The starting design was a nanobody aimed at prophage pi2 protein 38 from Lactobacillales; the target sequence may be a single domain of that protein. Structures and binding effects alike were computed, and nothing here was measured in a lab. Residues in both chains are numbered straight along the sequences shown, so the nanobody numbers do not follow an antibody scheme.

Target sequence: MNISELRETLGTLDIPVRYRAFNVGEVPGLPYLLYYTTDNQGTLKADNHNYAKVYNLTLELYSEEKDLELEEKLEALLDMNNIEYDTFESYLDTESMYEVAYDITI

Starting nanobody: QVQLQESGGGLVQAGGSLRVSCAASGRTIDRLNMAWFRQAPGKEREFLAAMNRFGDTYYGDSVRGRFTISRDYAKNSVDLQLDGLRPEDTAVYYCAAAVHGIGLDRPDLLAYWGQGTQVTVSS

This is the structural model for those sequences.
Amino acid sequence: MNISELRETLGTLDIPVRYRAFNVGEVPGLPYLLYYTTDNQGTLKADNHNYAKVYNLTLELYSEEKDLELEEKLEALLDMNNIEYDTFESYLDTESMYEVAYDITI
Amino acid sequence: QVQLQESGGGLVQAGGSLRVSCAASGRTIDRLNMAWFRQAPGKEREFLAAMNRFGDTYYGDSVRGRFTISRDYAKNSVDLQLDGLRPEDTAVYYCAAAVHGIGLDRPDLLAYWGQGTQVTVSS
């Protein structure tokens, strides 16, 4: 799966989705999702075959309340595409929202 | 737990330059979205410039081309270089920040604020 295909897949969540950041004049409602690459190296050596292009990304889901249904929906999209993920959750006290980060490789 | 401290304000003659600095504590600046505003007496806070945690920069129309936002990792600060200053640039300059990166031009969406630093431009 490439980044273009990931963007299309994430679009099926029916929430605002943006690479890295929204423009300064854009104010999406909660929840919303950001995705971005965590390094600039897109290729690793594959076993005994042609080199494969690999991307390390972080997905960041922001929600006012803990939204288990939305998280399960996102995780199901990742599972259906055979994308392994590690999750990290934070509550941003002053901003009154949850941040759930997913570290993935595609 | 993020705290912001502005510095570098002062009195300057028209056409002059100043550098204002916003030091952050409690979080590194590559994990903060930061913005500069100003407020003159009797006016609303005006957006000047922002830098998101990825280093992307945004400028308000009134200051584009005259002000430059940058960051200094050694000081954990986001700085605003003020060039070509005019008497109408006289204001208190405020630093603001948020962990989430939406609406950096909206004071009501920014969670952390410094105390402000006065910039006065004489004619």

The nanobody sat on the target mainly through CDR2 and CDR3. In CDR2, R53 formed a salt bridge with target E60 and an H-bond to target Y36. F54 lay against target R20 and Y36, D56 paired with the charge of target R20, and Y58 rested on target V24. In CDR3, V99 and H100 followed the target stretch from L92 to M97, and both made backbone H-bonds to target E95. I102 filled a greasy patch formed by target F22, V27, P28 and Y32. A111 and Y112 sat beside target T94. This design was the first reference, and each change below was made on the reference of the moment.

## Y58I

The Y58I change in CDR2 was predicted to diminish binding by a large margin. Y58 had rested on target V24; with I58, the model no longer settled on a reliable placement. Isoleucine is greasy too, so a simple loss of hydrophobic character does not account for the drop, and the contacts leave it unexplained. The reference kept Y58.

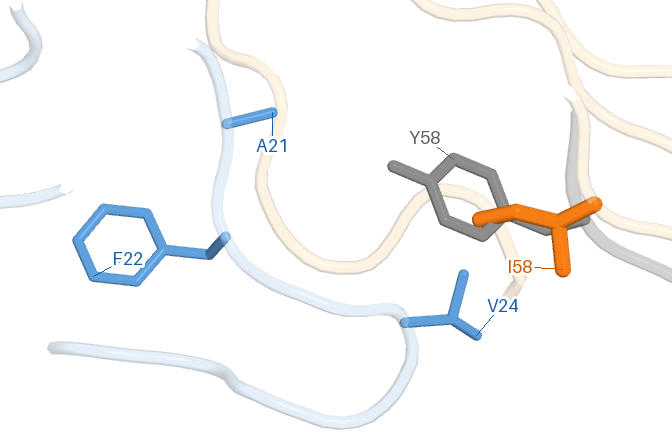
Close-up of Y58I near target A21, F22 and V24, with the old side chain in gray, the new one in orange and the target's residues in blue. In every panel, a dashed line is a polar contact in that particular model; the text goes by what most predictions agree on, which may be fewer bonds.

## G101N

G101N, in CDR3, left predicted binding about the same. G101 had only brushed target Y32, while N101 lay against target A21. Alanine offers a small surface and nothing for a polar side chain to pair with, which may be why the extra contact brought no visible gain. G101 stayed in the reference.

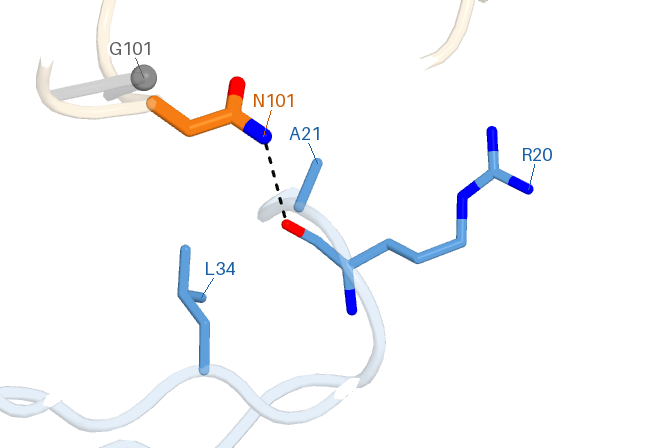
Close-up of G101N near target R20, A21 and L34.

## N52S

With N52S in CDR2, the modelled interaction got weaker. N52 had made light contact with target A21, and the shorter S52 held no lasting contact with the target. Elsewhere, binder R27 picked up a salt bridge with target E99, but this did not rescue the design. The loss of reach at position 52 is a plausible cause, though the original contact was slim. The reference was unchanged.

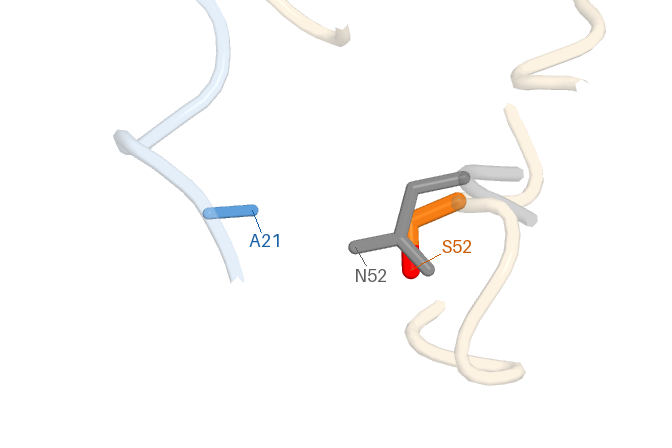
Close-up of N52S beside target A21.

## R53I/D56E/Y58P

This design changed three CDR2 residues at once, R53I/D56E/Y58P, and its predicted binding was far weaker. R53 had bridged to target E60 and H-bonded to target Y36, D56 had paired with target R20, and Y58 had rested on target V24. None of these contacts could be traced afterwards, because the model gave no dependable pose. I53 carries no charge to answer E60, which probably hurt, whereas D56E kept its negative charge. The three effects cannot be separated, and the reference stayed put.

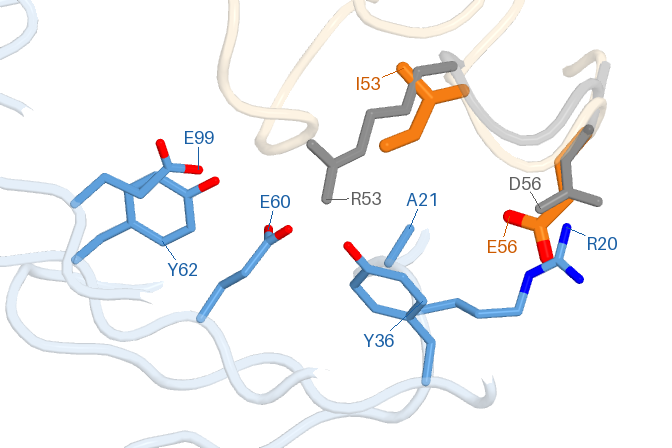
Close-up of R53I and D56E, laid onto the earlier design's pose, near target R20, Y36 and E60.

## V99H

V99H, in CDR3, was predicted to boost binding, and it became the new reference. H99 kept what V99 had: packing against target L92 and E95, and the backbone H-bond to E95. Around it, binder Y112 gained an H-bond to target T94, while H100 lost its packing on target Y62. Histidine is polar and can carry a positive charge, so it may simply suit a place next to the acidic E95 better than valine does.

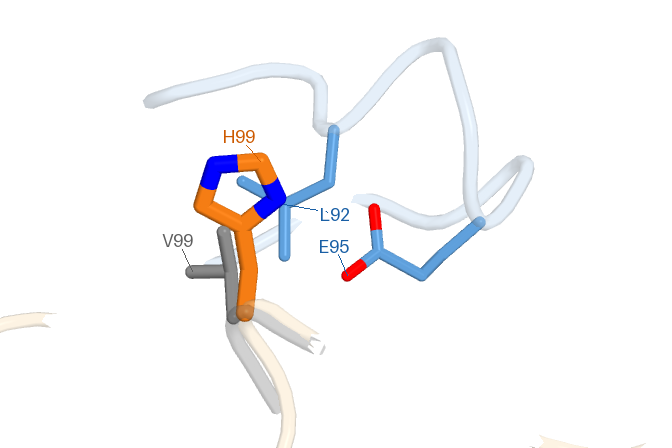
Close-up of V99H beside target L92 and E95.

## A111K

A111K, near the end of CDR3, was predicted to diminish binding. K111 still lay against target T94 and E95, as A111 had, and binder I102 gained packing on target V27. However, H100 lost its backbone H-bond to target E95. A positive charge beside E95 might have been expected to help; the larger side chain may instead have disturbed a snug fit. A111 remained in the reference.

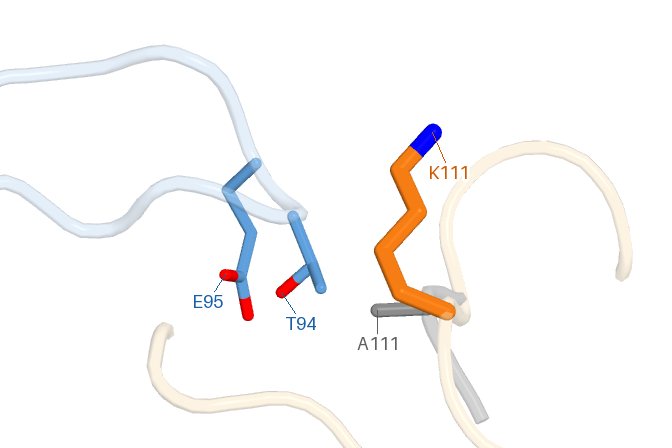
Close-up of A111K beside target T94 and E95.

## D56K/R106Y/Y112G

The combined change D56K/R106Y/Y112G spanned CDR2 and CDR3 and made the modelled interaction much weaker. D56 had formed a salt bridge with target R20, R106 had grazed target V27, and Y112 had both packed on and H-bonded to target T94. The model found no trustworthy placement for the new design. K56 would set one positive charge near another, R20, which is a likely part of the trouble, but no single change can be blamed. The reference carried on as before.

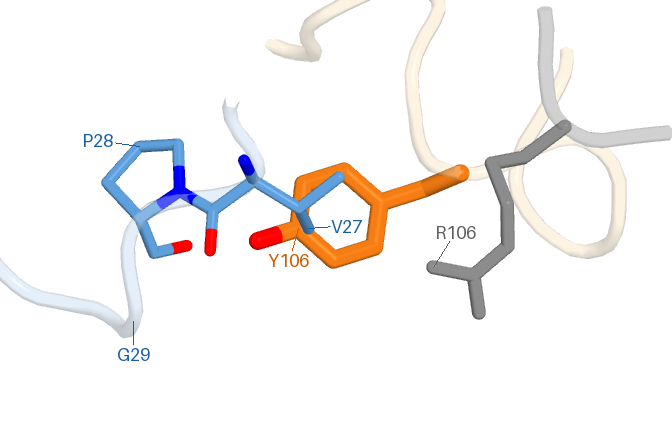
Close-up of R106Y, laid onto the earlier design's pose, near target V27, P28 and G29.

## G103M

G103M, in the middle of CDR3, was predicted to weaken binding severely. G103 had no side chain to offer and merely skimmed target V24, E26 and V27. With M103 in its place, the pose could not be trusted. The likeliest reading is a lack of room for a long side chain so close to the target. G103 was kept.

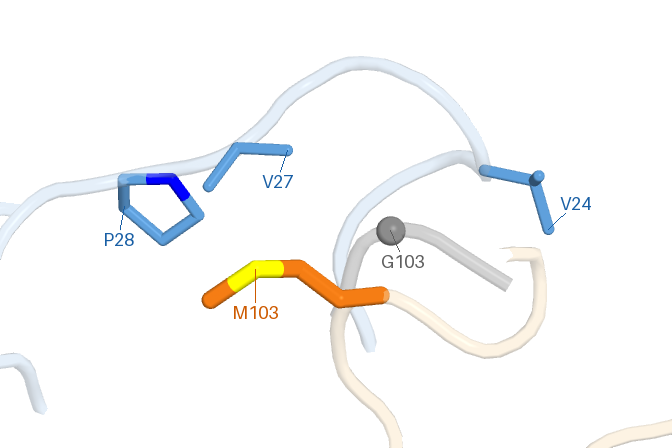
Close-up of G103M near target V24, V27 and P28.

## G103N

G103N tried a smaller, polar side chain at the same place, and predicted binding again fell far below the reference. The light touches on target V24, E26 and V27 gave way to an uncertain placement. Since a greasy and a polar residue fared alike here, the presence of any sizeable side chain looks like a better explanation than its chemistry. The reference still had G103.

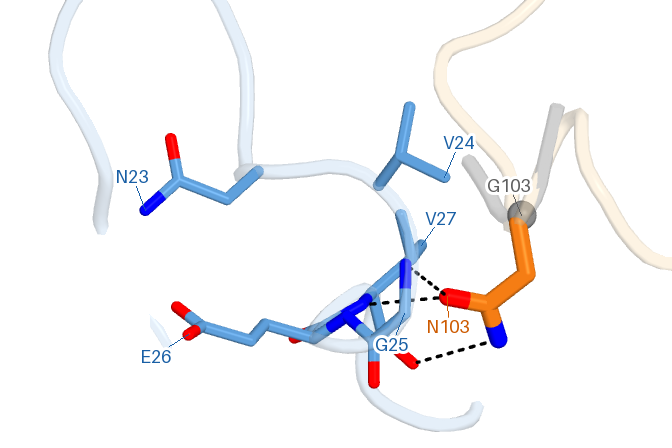
Close-up of G103N near target V24, G25, E26 and V27.

## I102M

I102M, also in CDR3, strengthened the modelled interaction and was carried forward as the new reference. I102 had been packing on target P28 and Y32; M102 covered those two and reached target G29 and L30 as well. Next to it, the binder backbone gained H-bonds to the target backbone, from G103 to E26 and from L104 to V24. Methionine's longer, more flexible side chain probably follows this greasy surface better than the branched isoleucine.

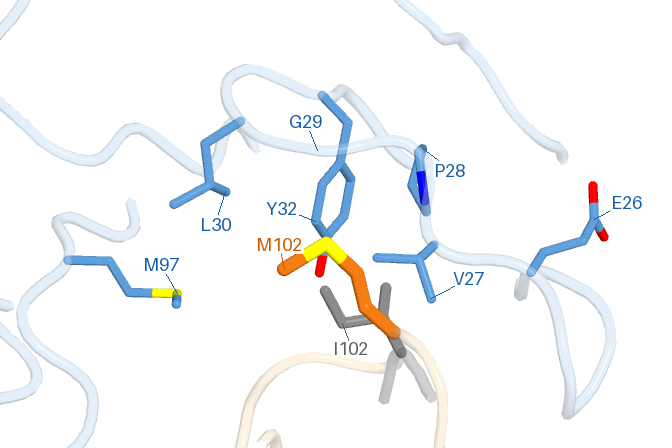
Close-up of I102M near target P28, G29, L30 and Y32.

## M102Q/R106F/A111E

Three CDR3 changes came together in M102Q/R106F/A111E, and the design was predicted to bind far more weakly. M102 had covered target P28, G29, L30 and Y32, R106 had grazed target V27, and A111 had sat against target T94 and E95. No firm pose came back. E111 would place a negative charge near the like-charged E95, which may have contributed, but the design does not show which change did the damage. The reference held on to M102, R106 and A111.

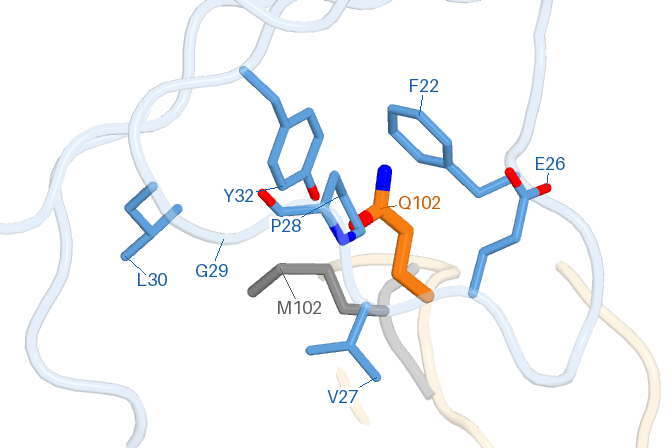
Close-up of M102Q, laid onto the earlier design's pose, near target P28, G29, L30 and Y32.

## I29P/D56G/Y58G

I29P/D56G/Y58G, one change in CDR1 and two in CDR2, was predicted to boost binding, and the trio entered the reference together. On paper it gave up a good deal: the D56 salt bridge with target R20, the packing of Y58 on target V24, and that of D105 on V24. Both new glycines only skimmed V24, and position 29 had no steady target contact before or after.

In return, binder A50 packed on V24, the R27 side chain H-bonded to the backbone of target Y91, and R31 formed a salt bridge with target E99. Trimming two side chains may have let the binder settle closer, but the gain belongs to the trio and cannot be divided.

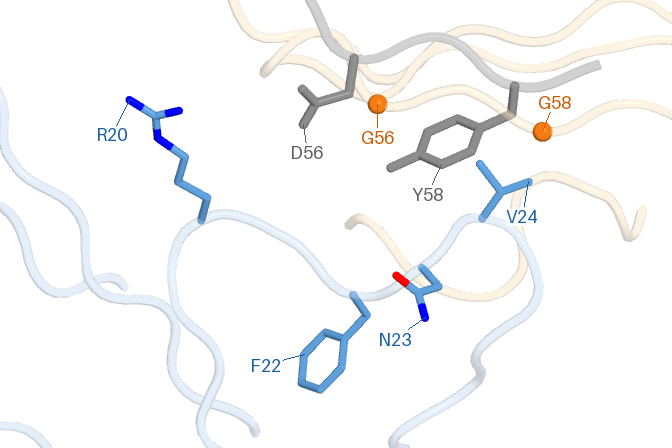
Close-up of Y58G and D56G near target R20 and V24.

## G101H

Changing G101 to histidine, G101H, made no clear difference to predicted binding. The backbone H-bond from position 101 to target Y32 was present before and after, and H101 added packing on target A21 and L34. As with N101 earlier, extra side-chain contact here did not translate into a predicted gain, perhaps because a polar ring finds little to pair with on these greasy residues. G101 stayed.

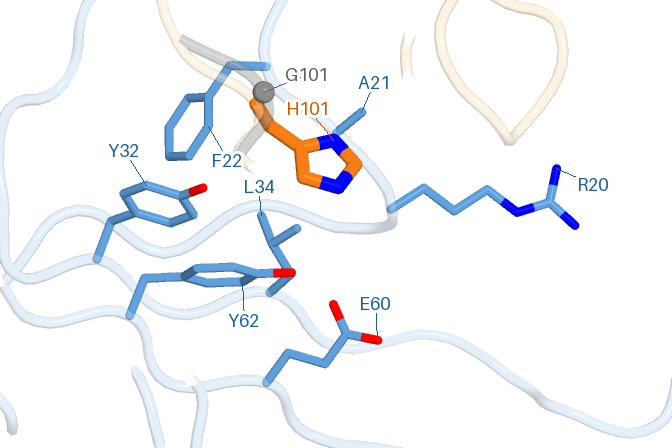
Close-up of G101H near target A21, Y32 and L34.

## R53Q/F54L/G56R

R53Q/F54L/G56R rebuilt much of CDR2, and the modelled interaction became far weaker. R53 had bridged to target E60 while packing on and H-bonding to target Y36; F54 had lain on target R20 and Y36; G56 had skimmed target V24. The new design had no pose worth relying on. Glutamine is polar but uncharged, so it cannot replace the salt bridge with E60. That is a probable factor, though not an isolated one. The reference was left alone.

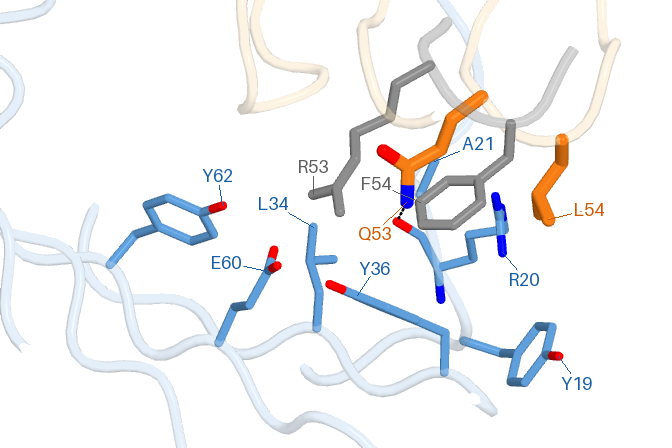
Close-up of R53Q and F54L near target R20, Y36 and E60.

## T57M/G58I/H100M

T57M/G58I/H100M joined two CDR2 changes to one in CDR3 and was predicted to diminish binding greatly. T57 and G58 had only brushed target V24, while H100 had packed on target E95 and M97 and made a backbone H-bond to E95. The model could not place the new design with any certainty. Larger side chains at 57 and 58 may have crowded V24, but the part played by H100M remains open. All three residues stayed as they were in the reference.

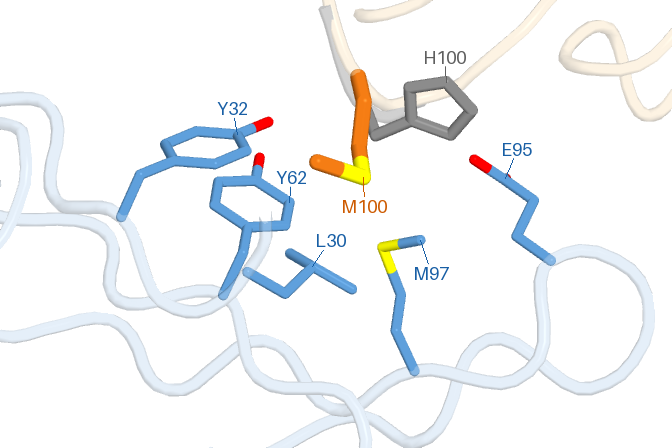
Close-up of H100M, laid onto the earlier design's pose, near target Y62, E95 and M97.

## G58W

G58W alone was enough to make predicted binding far weaker. G58 had lightly touched target V24; W58 found no steady partner, the whole binder shifted on the target, and A50 lost its packing on V24. The indole ring is probably too big for this spot in the current arrangement. G58 was retained.

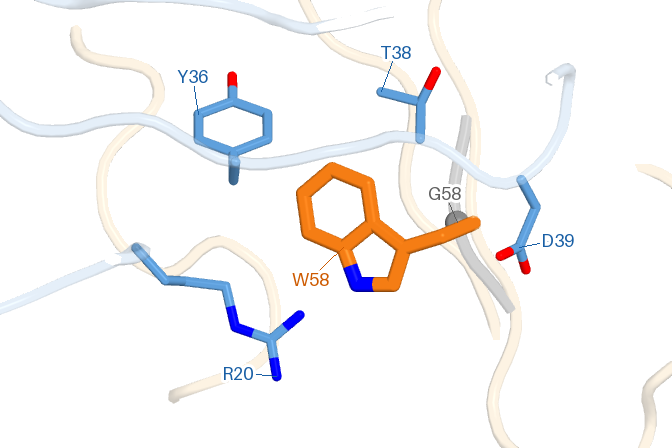
Close-up of G58W, with the old binder laid onto the new pose, near target R20, Y36, T38 and D39.

## Y112R

Y112R, at the end of CDR3, weakened the modelled interaction. Y112 had packed on target T94 and E95, whereas R112 just grazed T94. The positive charge near E95 did not make up for this, and the loss of the flat aromatic ring is the likely reason. Y112 stayed in the reference.

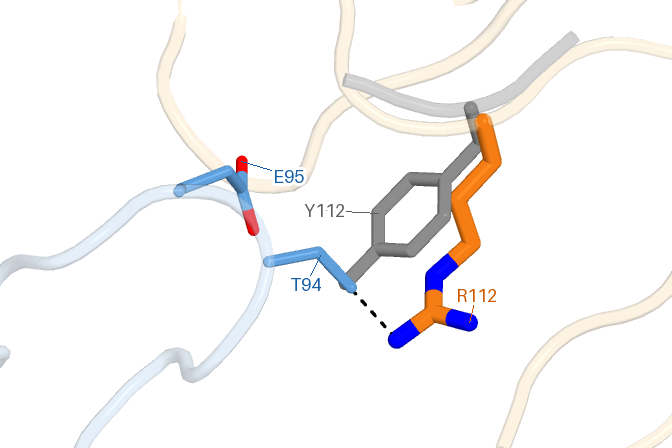
Close-up of Y112R beside target T94 and E95.

## T57S

T57S, in CDR2, had no noticeable effect on predicted binding. Both threonine and serine made the same faint contact with target V24. The two are small and carry the same hydroxyl group, so a similar result is unsurprising. The reference kept T57.

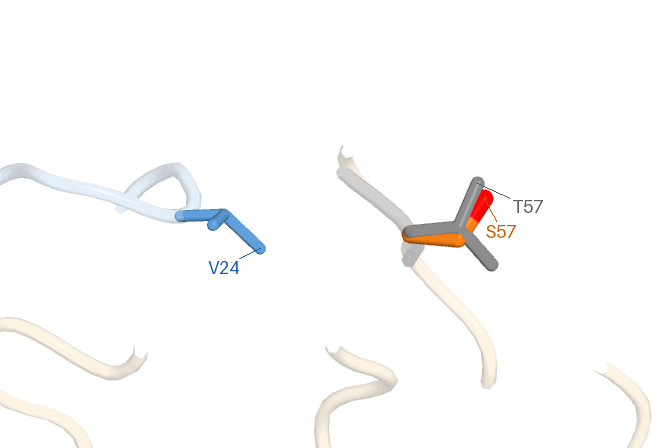
Close-up of T57S beside target V24.

## The best design

The best design was the reference set by I29P/D56G/Y58G, which also carried V99H and I102M. It was predicted to bind far more strongly than the starting nanobody, with a confidently modelled interface.

Best nanobody: QVQLQESGGGLVQAGGSLRVSCAASGRTPDRLNMAWFRQAPGKEREFLAAMNRFGGTGYGDSVRGRFTISRDYAKNSVDLQLDGLRPEDTAVYYCAAAHHGMGLDRPDLLAYWGQGTQVTVSS

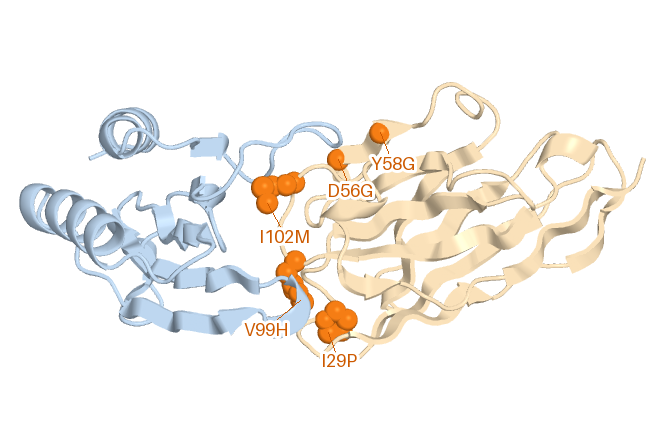
The whole complex of the best design, with the target in pale blue, the binder in pale orange and the side chains that differ from the start as orange spheres.

## What this target wants from a binder

The predictions favor a CDR3 that lies close along the target with a few well-chosen side chains. Position 102 calls for a long, flexible, greasy residue over target P28, G29, L30 and Y32, and methionine did better than isoleucine. Position 99 favors histidine over valine beside target L92 and E95. Position 103 should stay glycine, since both side chains tried there were predicted to be very costly. Position 112 favors tyrosine over arginine against T94 and E95, and position 111 favors small alanine over lysine. Position 101 is tolerant, but filling it brought no predicted gain.

In CDR2, R53 answers the charge of target E60 and F54 covers R20 and Y36. Both are worth keeping, although they were only ever changed alongside other residues. N52 is modestly favored over serine, and T57 can become serine freely.

Position 58 depends on its surroundings: tyrosine beat isoleucine in the starting design, while glycine worked as part of a trio and then did not accept tryptophan. The salt bridge between D56 and target R20 proved dispensable in that same trio, where R27, R31 and A50 took up new contacts. What to avoid, then, is bulk near V24 and the target loop around E26, and the assumption that a positive charge near E95 will always help.